User: Which surface of bacterial 3-hydroxybutyryl-CoA dehydratase does this 82-residue minibinder cover?

Target: MKGKTIKELKIGDKASIAKTITEGDVYLFAGITGDQNPAHINEEVAKNTMFKGRIAHGMLSAGLISAVLGMYLPGPGTIYMGQELKFTAPVRFGDTITAEVEIIEIIKEKVVKLKTTCTNQNKIIVVEGIATVMPPK

Starting binder: DLRRENLEAIIEVAEEAARQRDADQLQNMVADLEWSAEEFQQELEEDPDAPEEERARARQNRRDAKRAARRFRRLLAEVRRQ

Predicted structure:
Amino acid sequence: MKGKTIKELKIGDKASIAKTITEGDVYLFAGITGDQNPAHINEEVAKNTMFKGRIAHGMLSAGLISAVLGMYLPGPGTIYMGQELKFTAPVRFGDTITAEVEIIEIIKEKVVKLKTTCTNQNKIIVVEGIATVMPPK
Amino acid sequence: DLRRENLEAIIEVAEEAARQRDADQLQNMVADLEWSAEEFQQELEEDPDAPEEERARARQNRRDAKRAARRFRRLLAEVRRQ
Repeated sequence: MKGKTIKELKIGDKASIAKTITEGDVYLFAGITGDQNPAHINEEVAKNTMFKGRIAHGMLSAGLISAVLGMYLPGPGTIYMGQELKFTAPVRFGDTITAEVEIIEIIKEKVVKLKTTCTNQNKIIVVEGIATVMPPK
Repeated sequence: DLRRENLEAIIEVAEEAARQRDADQLQNMVADLEWSAEEFQQELEEDPDAPEEERARARQNRRDAKRAARRFRRLLAEVRRQ
């Protein structure tokens, strides 16, 4: 299905998805990316960090932003051009993460900037940033 | 905005956790807010030349996170008191 074209988009448009992050997700992500940092996979090491236990990769959670952009707003046909990210709280195994995108700027009827956030089930922001995309024609 | 204007929602979640006597949820919320406050502090230290409105926002977010964590630590203590 085709996503929304530039002329169908308005500042303030929003979309979101939610996913519970599991230990299996984290180990799969570590395997796919090669990021085998003990903070994500070794509980004995992780329990002695400031996080007091294993946490998910920040990039795993941020990947949900890509899903929202590519599937929902603007959706299929969107070119993902850039992403600013800040990781502002840990994601623990079992957390449910909601990724939300909101259009904040449309540039020359061609490029869209979106405020992007991931929040946990306690409403705490775990990832935030700005996406830059080009919607389908 | 890093605070997400959800401070009221975060407080409501913590107060419900307290009513349910869910100490684990409260403890995780405290820890996560304290971590967020540290990240805002790191943001301020890593870019001391950032625009003042950006710096002011980070300082406010840090203060709000710390205040919420202290409030929720008191809720946690009450839940554990039994």

Model: Its first two helices cover target loops around Met50–Phe51, Thr88–Arg92 and Asn122–Ile125, and reach Lys86 on a strand. All structures and changes in binding described here are computed predictions, untested by experiment.

User: What does Val13→Tyr do in the binder's first helix?

Model: Val13 rests against target Asn122. The variant ranks far worse than the start and has no reliable pose, perhaps because the ring needs too much room.

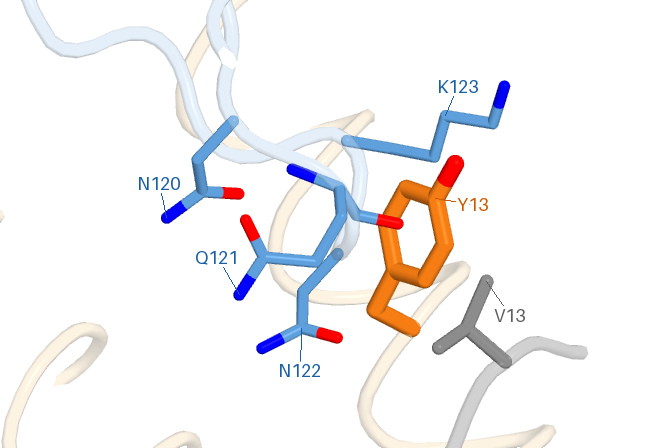
Val13→Tyr is overlaid near target Asn122 and Lys123, with the old side chain gray, the new one orange and the target blue. Each close-up shows one of several predicted models, with close polar atoms joined by dashes; the text counts only contacts that most of the models share.

User: And Asp1→Asn, Asp32→Gln, Trp35→Ser and Ser36→Asn together?

Model: Asp1 grazes the target. In helix 2, Asp32 touches target Pro90 and Ile124 and pairs with Arg92, Trp35 covers target Met50, Phe51 and Thr88–Pro90, and Ser36 hydrogen-bonds to the target's Thr88 backbone. This set ranks far worse and cannot be placed confidently. Losing the charge and the large ring plausibly hurts, though neither effect is isolated.

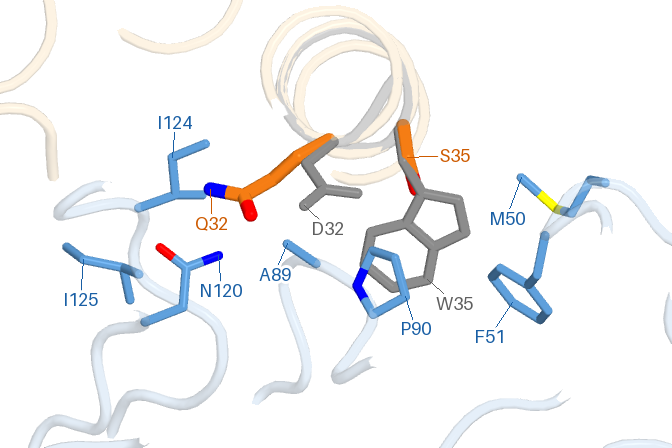
Asp32→Gln and Trp35→Ser are overlaid near target Phe51, Pro90 and Ile124.

User: What about Asp1→Phe, Leu2→Pro, Ile10→Met and Glu54→Met?

Model: Only Ile10, in helix 1, has firm contacts, with target Lys123 and Ile124. The ranking hardly moves, so the start remains the current lead. Met10 keeps both contacts, Phe1 reaches target Lys115, Gly129 and Ile130, and binder Glu39 leaves target Thr88. Methionine seems an adequate nonpolar replacement.

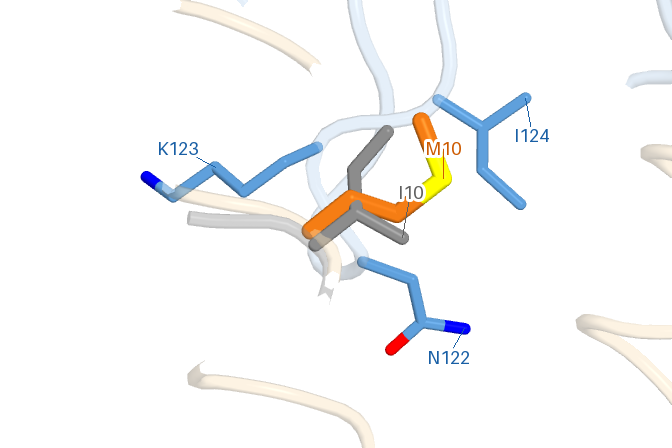
Ile10→Met appears beside target Asn122, Lys123 and Ile124.

User: Asp32→Leu alone?

Model: Asp32 forms the salt bridge to target Arg92. With leucine the design ranks far worse, and its pose is uncertain. Leucine is similarly branched but uncharged, suggesting that the carboxylate matters.

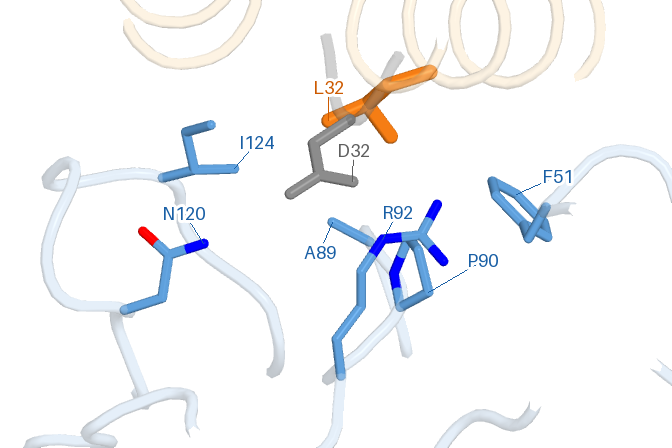
Asp32→Leu is shown with target Pro90, Arg92 and Ile124.

User: How do Met29→Leu, Ala31→Asp, Glu39→Val and Glu43→Tyr fare?

Model: These helix 2 residues respectively touch target Asn122, graze Arg92, lie against Thr88 and pair with Lys86. The combination ranks worse. Leu29 adds target Ile124, Asp31 and Val39 make only faint contacts, and Tyr43 leans on target Lys86 while hydrogen-bonding to the Phe87 backbone. The new contacts may not repay the lost salt bridge, but any of the four could be responsible.

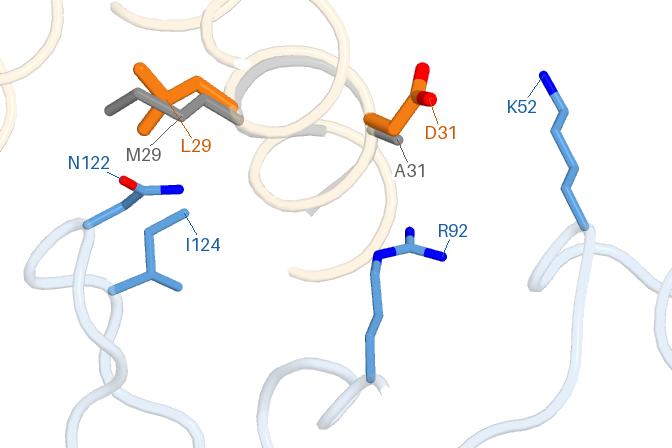
Met29→Leu and Ala31→Asp appear with target Lys52, Arg92, Asn122 and Ile124.

User: What happens with Leu33→Phe?

Model: Leu33, in helix 2, sits against target Ile124. Phenylalanine ranks far worse, with no dependable pose. The space is probably too tight for a rigid ring.

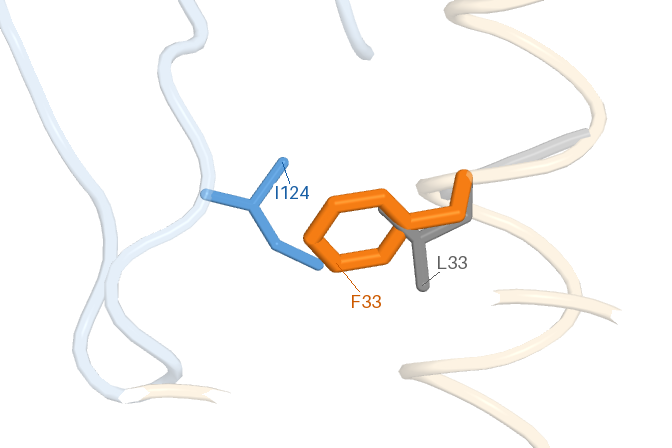
Leu33→Phe is overlaid beside target Ile124.

User: And Leu2→Arg, Ile10→Arg, Trp35→Glu and Ser36→Gln?

Model: Leu2 has no lasting contact, while the others meet the target loops around Ile124, Phe51 and Thr88. The variant ranks far worse, and no clear binding mode emerges. Putting charges in place of the nonpolar Ile10 and Trp35 is a likely cause.

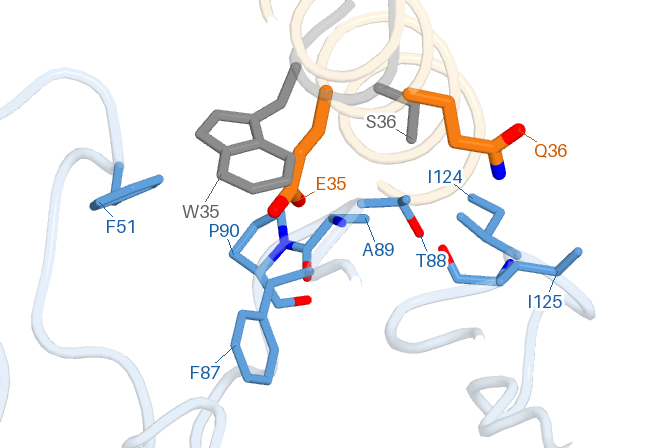
Trp35→Glu and Ser36→Gln are overlaid near target Phe51, Thr88 and Pro90.

User: Arg4→Ile?

Model: Arg4, in helix 1, makes no consistent target contact. The variant ranks about the same, presumably because isoleucine makes none either.

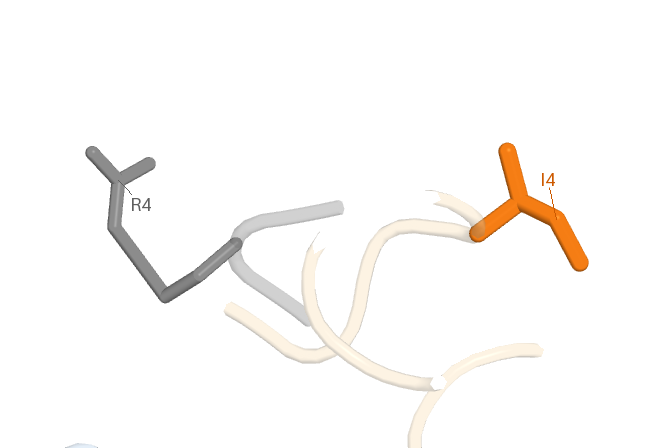
Arg4→Ile is shown with no target residue nearby.

User: What does Ser36→Ala do?

Model: Ser36 hydrogen-bonds to the backbone of target Thr88. Alanine ranks better, and this variant becomes the current lead. Ala36 has no stable contact itself, but the binder shifts. Its Asn6 now lies against target Ile125 and bonds to that backbone, while its Arg3 nears the like-charged target Lys86. Binder Ala9 and Ile10 ease off target Lys123, and binder Gln25 loses its bond to target Asn122. A small, helix-favoring residue may let the binder settle more comfortably.

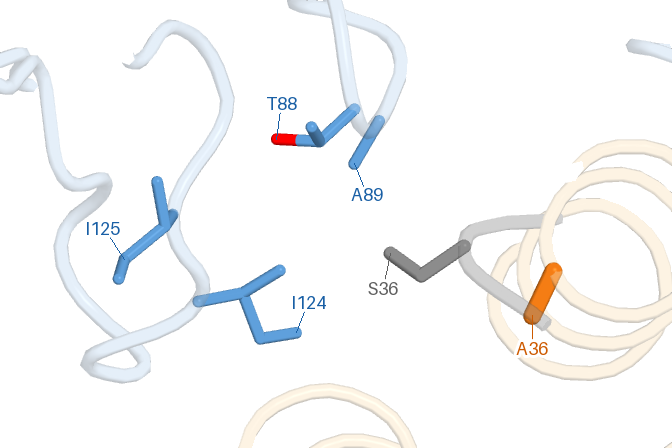
Ser36→Ala appears with target Thr88, Ala89, Ile124 and Ile125.

User: What if Ala31→Glu is added?

Model: Ala31 skims target Met50, Phe51 and Arg92. The variant ranks level with the current lead and is not kept. Glu31 presses against the first two and pairs with Arg92, but binder Gln27 loses target Lys52, so gains and losses may cancel.

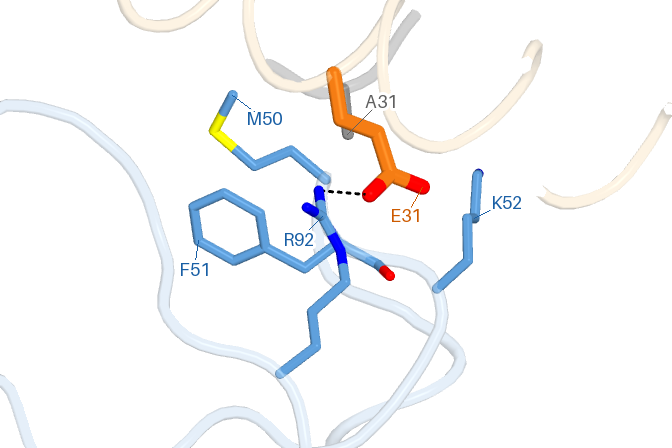
Ala31→Glu is shown among target Met50, Phe51, Lys52 and Arg92.

User: How about Asn6→Tyr, Val13→Tyr, Trp35→Tyr and Glu46→Thr?

Model: On the target, Asn6 holds Ile125, Val13 meets Asn122, Trp35 spans Phe51 and Phe87–Pro90, and Glu46 brushes Lys86. The result ranks far worse and lacks a trustworthy pose. Tyr13 alone is already damaging in the starting design, so this says little about the other three.

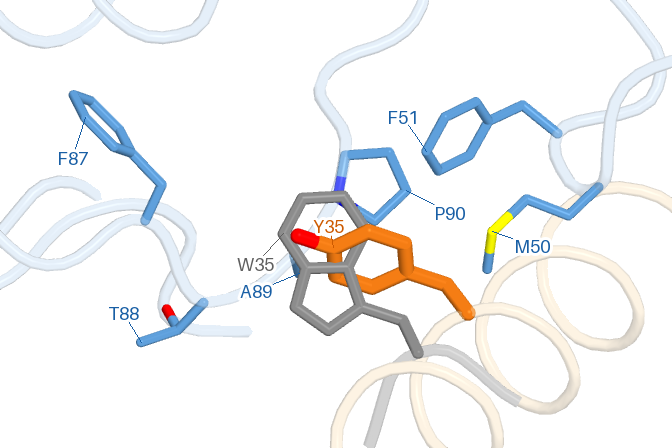
Trp35→Tyr appears with target Phe51, Phe87 and Pro90.

User: Ala9→Gln?

Model: Ala9, in helix 1, scarcely reaches target Lys123 and Ile124. Glutamine ranks better and is carried forward. It lies along target Lys123 and hydrogen-bonds to the Asn122 backbone, while binder Trp35 gains a bond to the target's Phe87 backbone. The longer polar side chain apparently bridges a gap that alanine cannot.

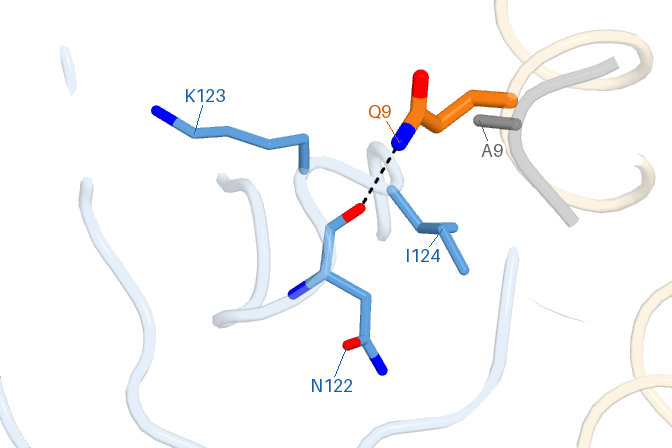
Ala9→Gln is shown beside target Asn122, Lys123 and Ile124.

User: And next door, Glu8→Leu?

Model: Glu8 does not engage the target. The ranking is essentially unchanged, and the current lead stays. Leu8 also finds no partner, which probably explains why.

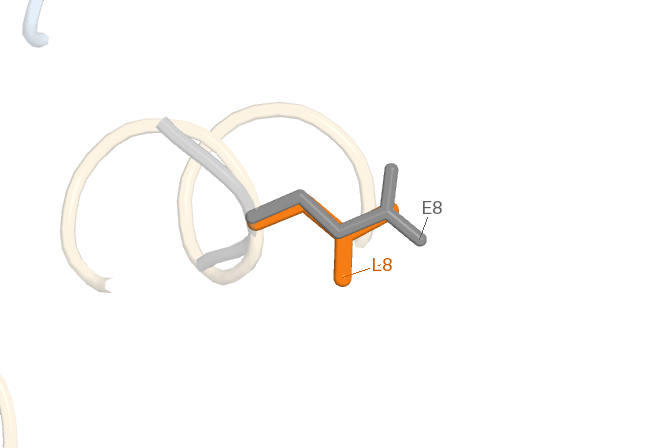
Glu8→Leu appears with no target residue in range.

User: What comes of Glu38→Leu, Glu39→Val, Glu43→Asp and Glu53→Ala?

Model: In the current lead only Glu39 has a persistent contact, touching target Thr88 near the like-charged Glu128. This variant ranks better, and all four substitutions are kept. Asp43 forms a salt bridge with target Lys86, Val39 grazes target Phe87 and Thr88, and Leu38 and Ala53 stay off the interface. Less repulsion and the new charge pair may both help, but no single substitution can take the credit.

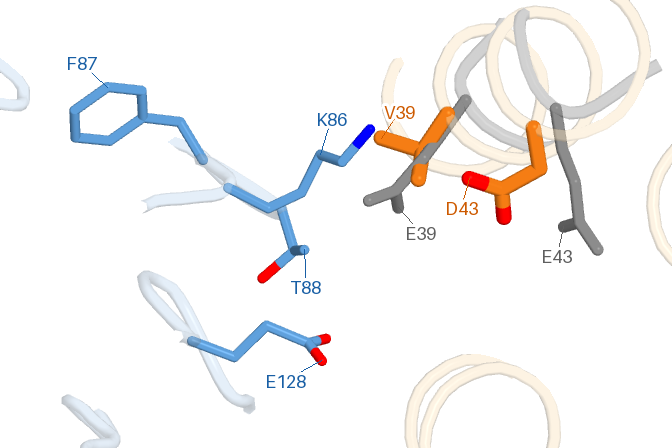
Glu39→Val and Glu43→Asp are shown with target Lys86, Phe87, Thr88 and Glu128.

User: What about Asn6→Gly, Asn28→Gln, Met29→Leu and Gln42→Glu?

Model: Asn6 bonds to target Ile125 and Asn28 to target Arg92, while Met29 touches target Ile124 and Gln42 brushes target Lys86. Together the substitutions rank far worse. Gly6 loses its contacts, Gln28 keeps the backbone hydrogen bond but not the side-chain one, and Leu29 barely reaches its partner. These losses, perhaps with glycine loosening the helix, seem to outweigh a new salt bridge from Glu42 to target Lys86.

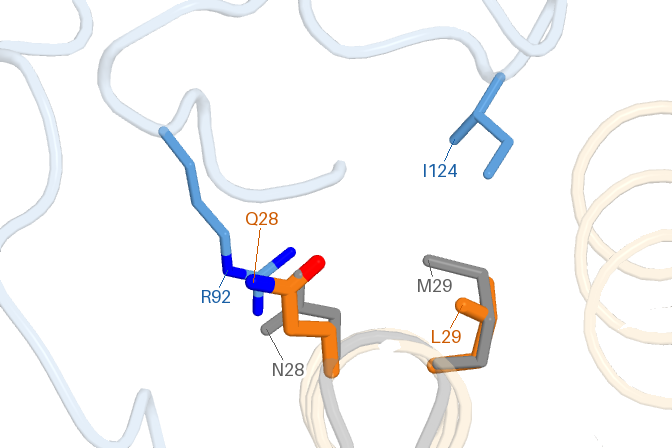
Asn28→Gln and Met29→Leu appear with target Arg92 and Ile124.

User: And Gln9→Tyr?

Model: Gln9 bonds to the target's Asn122 backbone and lies along Lys123. Tyrosine ranks worse. It keeps the Lys123 contact without the hydrogen bond, and binder Met29 loses target Ile124. This suggests that glutamine's amide offers something bulk cannot.

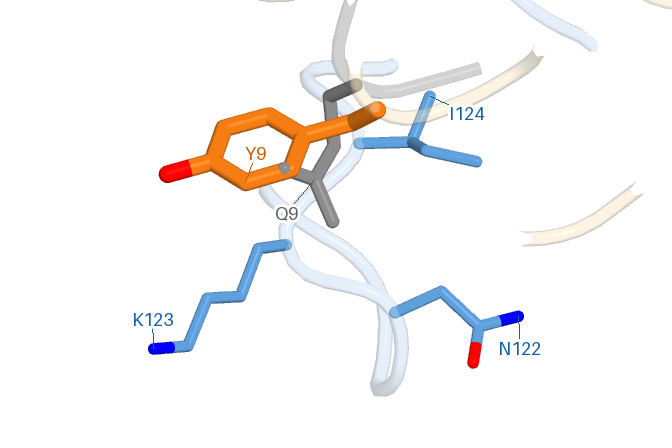
Gln9→Tyr is shown beside target Asn122, Lys123 and Ile124.

User: Which design comes out best overall?

Model: The one carrying Ala9→Gln, Ser36→Ala, Glu38→Leu, Glu39→Val, Glu43→Asp and Glu53→Ala. It ranks far better than the start, with a confidently predicted interface.

Final binder: DLRRENLEQIIEVAEEAARQRDADQLQNMVADLEWAALVFQQDLEEDPDAPEAERARARQNRRDAKRAARRFRRLLAEVRRQ

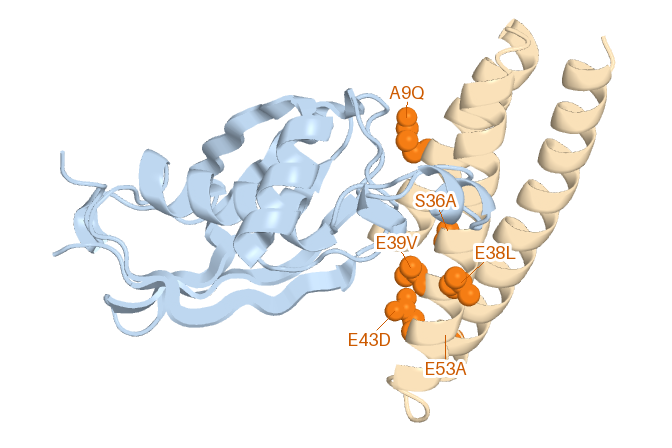
The whole complex shows the target in pale blue and the binder in pale orange, with substituted side chains as orange spheres.

User: So what does this target want from a binder?

Model: On helix 2, the predictions favor Asp32 and Asn28 facing target Arg92, a small alanine at 36, and Trp35 spread over target Phe51 and Phe87–Pro90. They also favor acids at 43 and 46 near target Lys86, and a neutral residue at 39 near target Glu128. On helix 1, they favor amides at 6 and 9 that bond to the backbone of the target's Asn122–Ile125 loop, with nonpolar residues at 10 and 13 against that same loop. Of these, only positions 9, 13, 32 and 36 are supported by single substitutions.

The predictions argue against aromatic rings at 9, 13 and 33 and against removing the charge at 32. Less certainly, they disfavor replacing Asn6, Met29 or Trp35.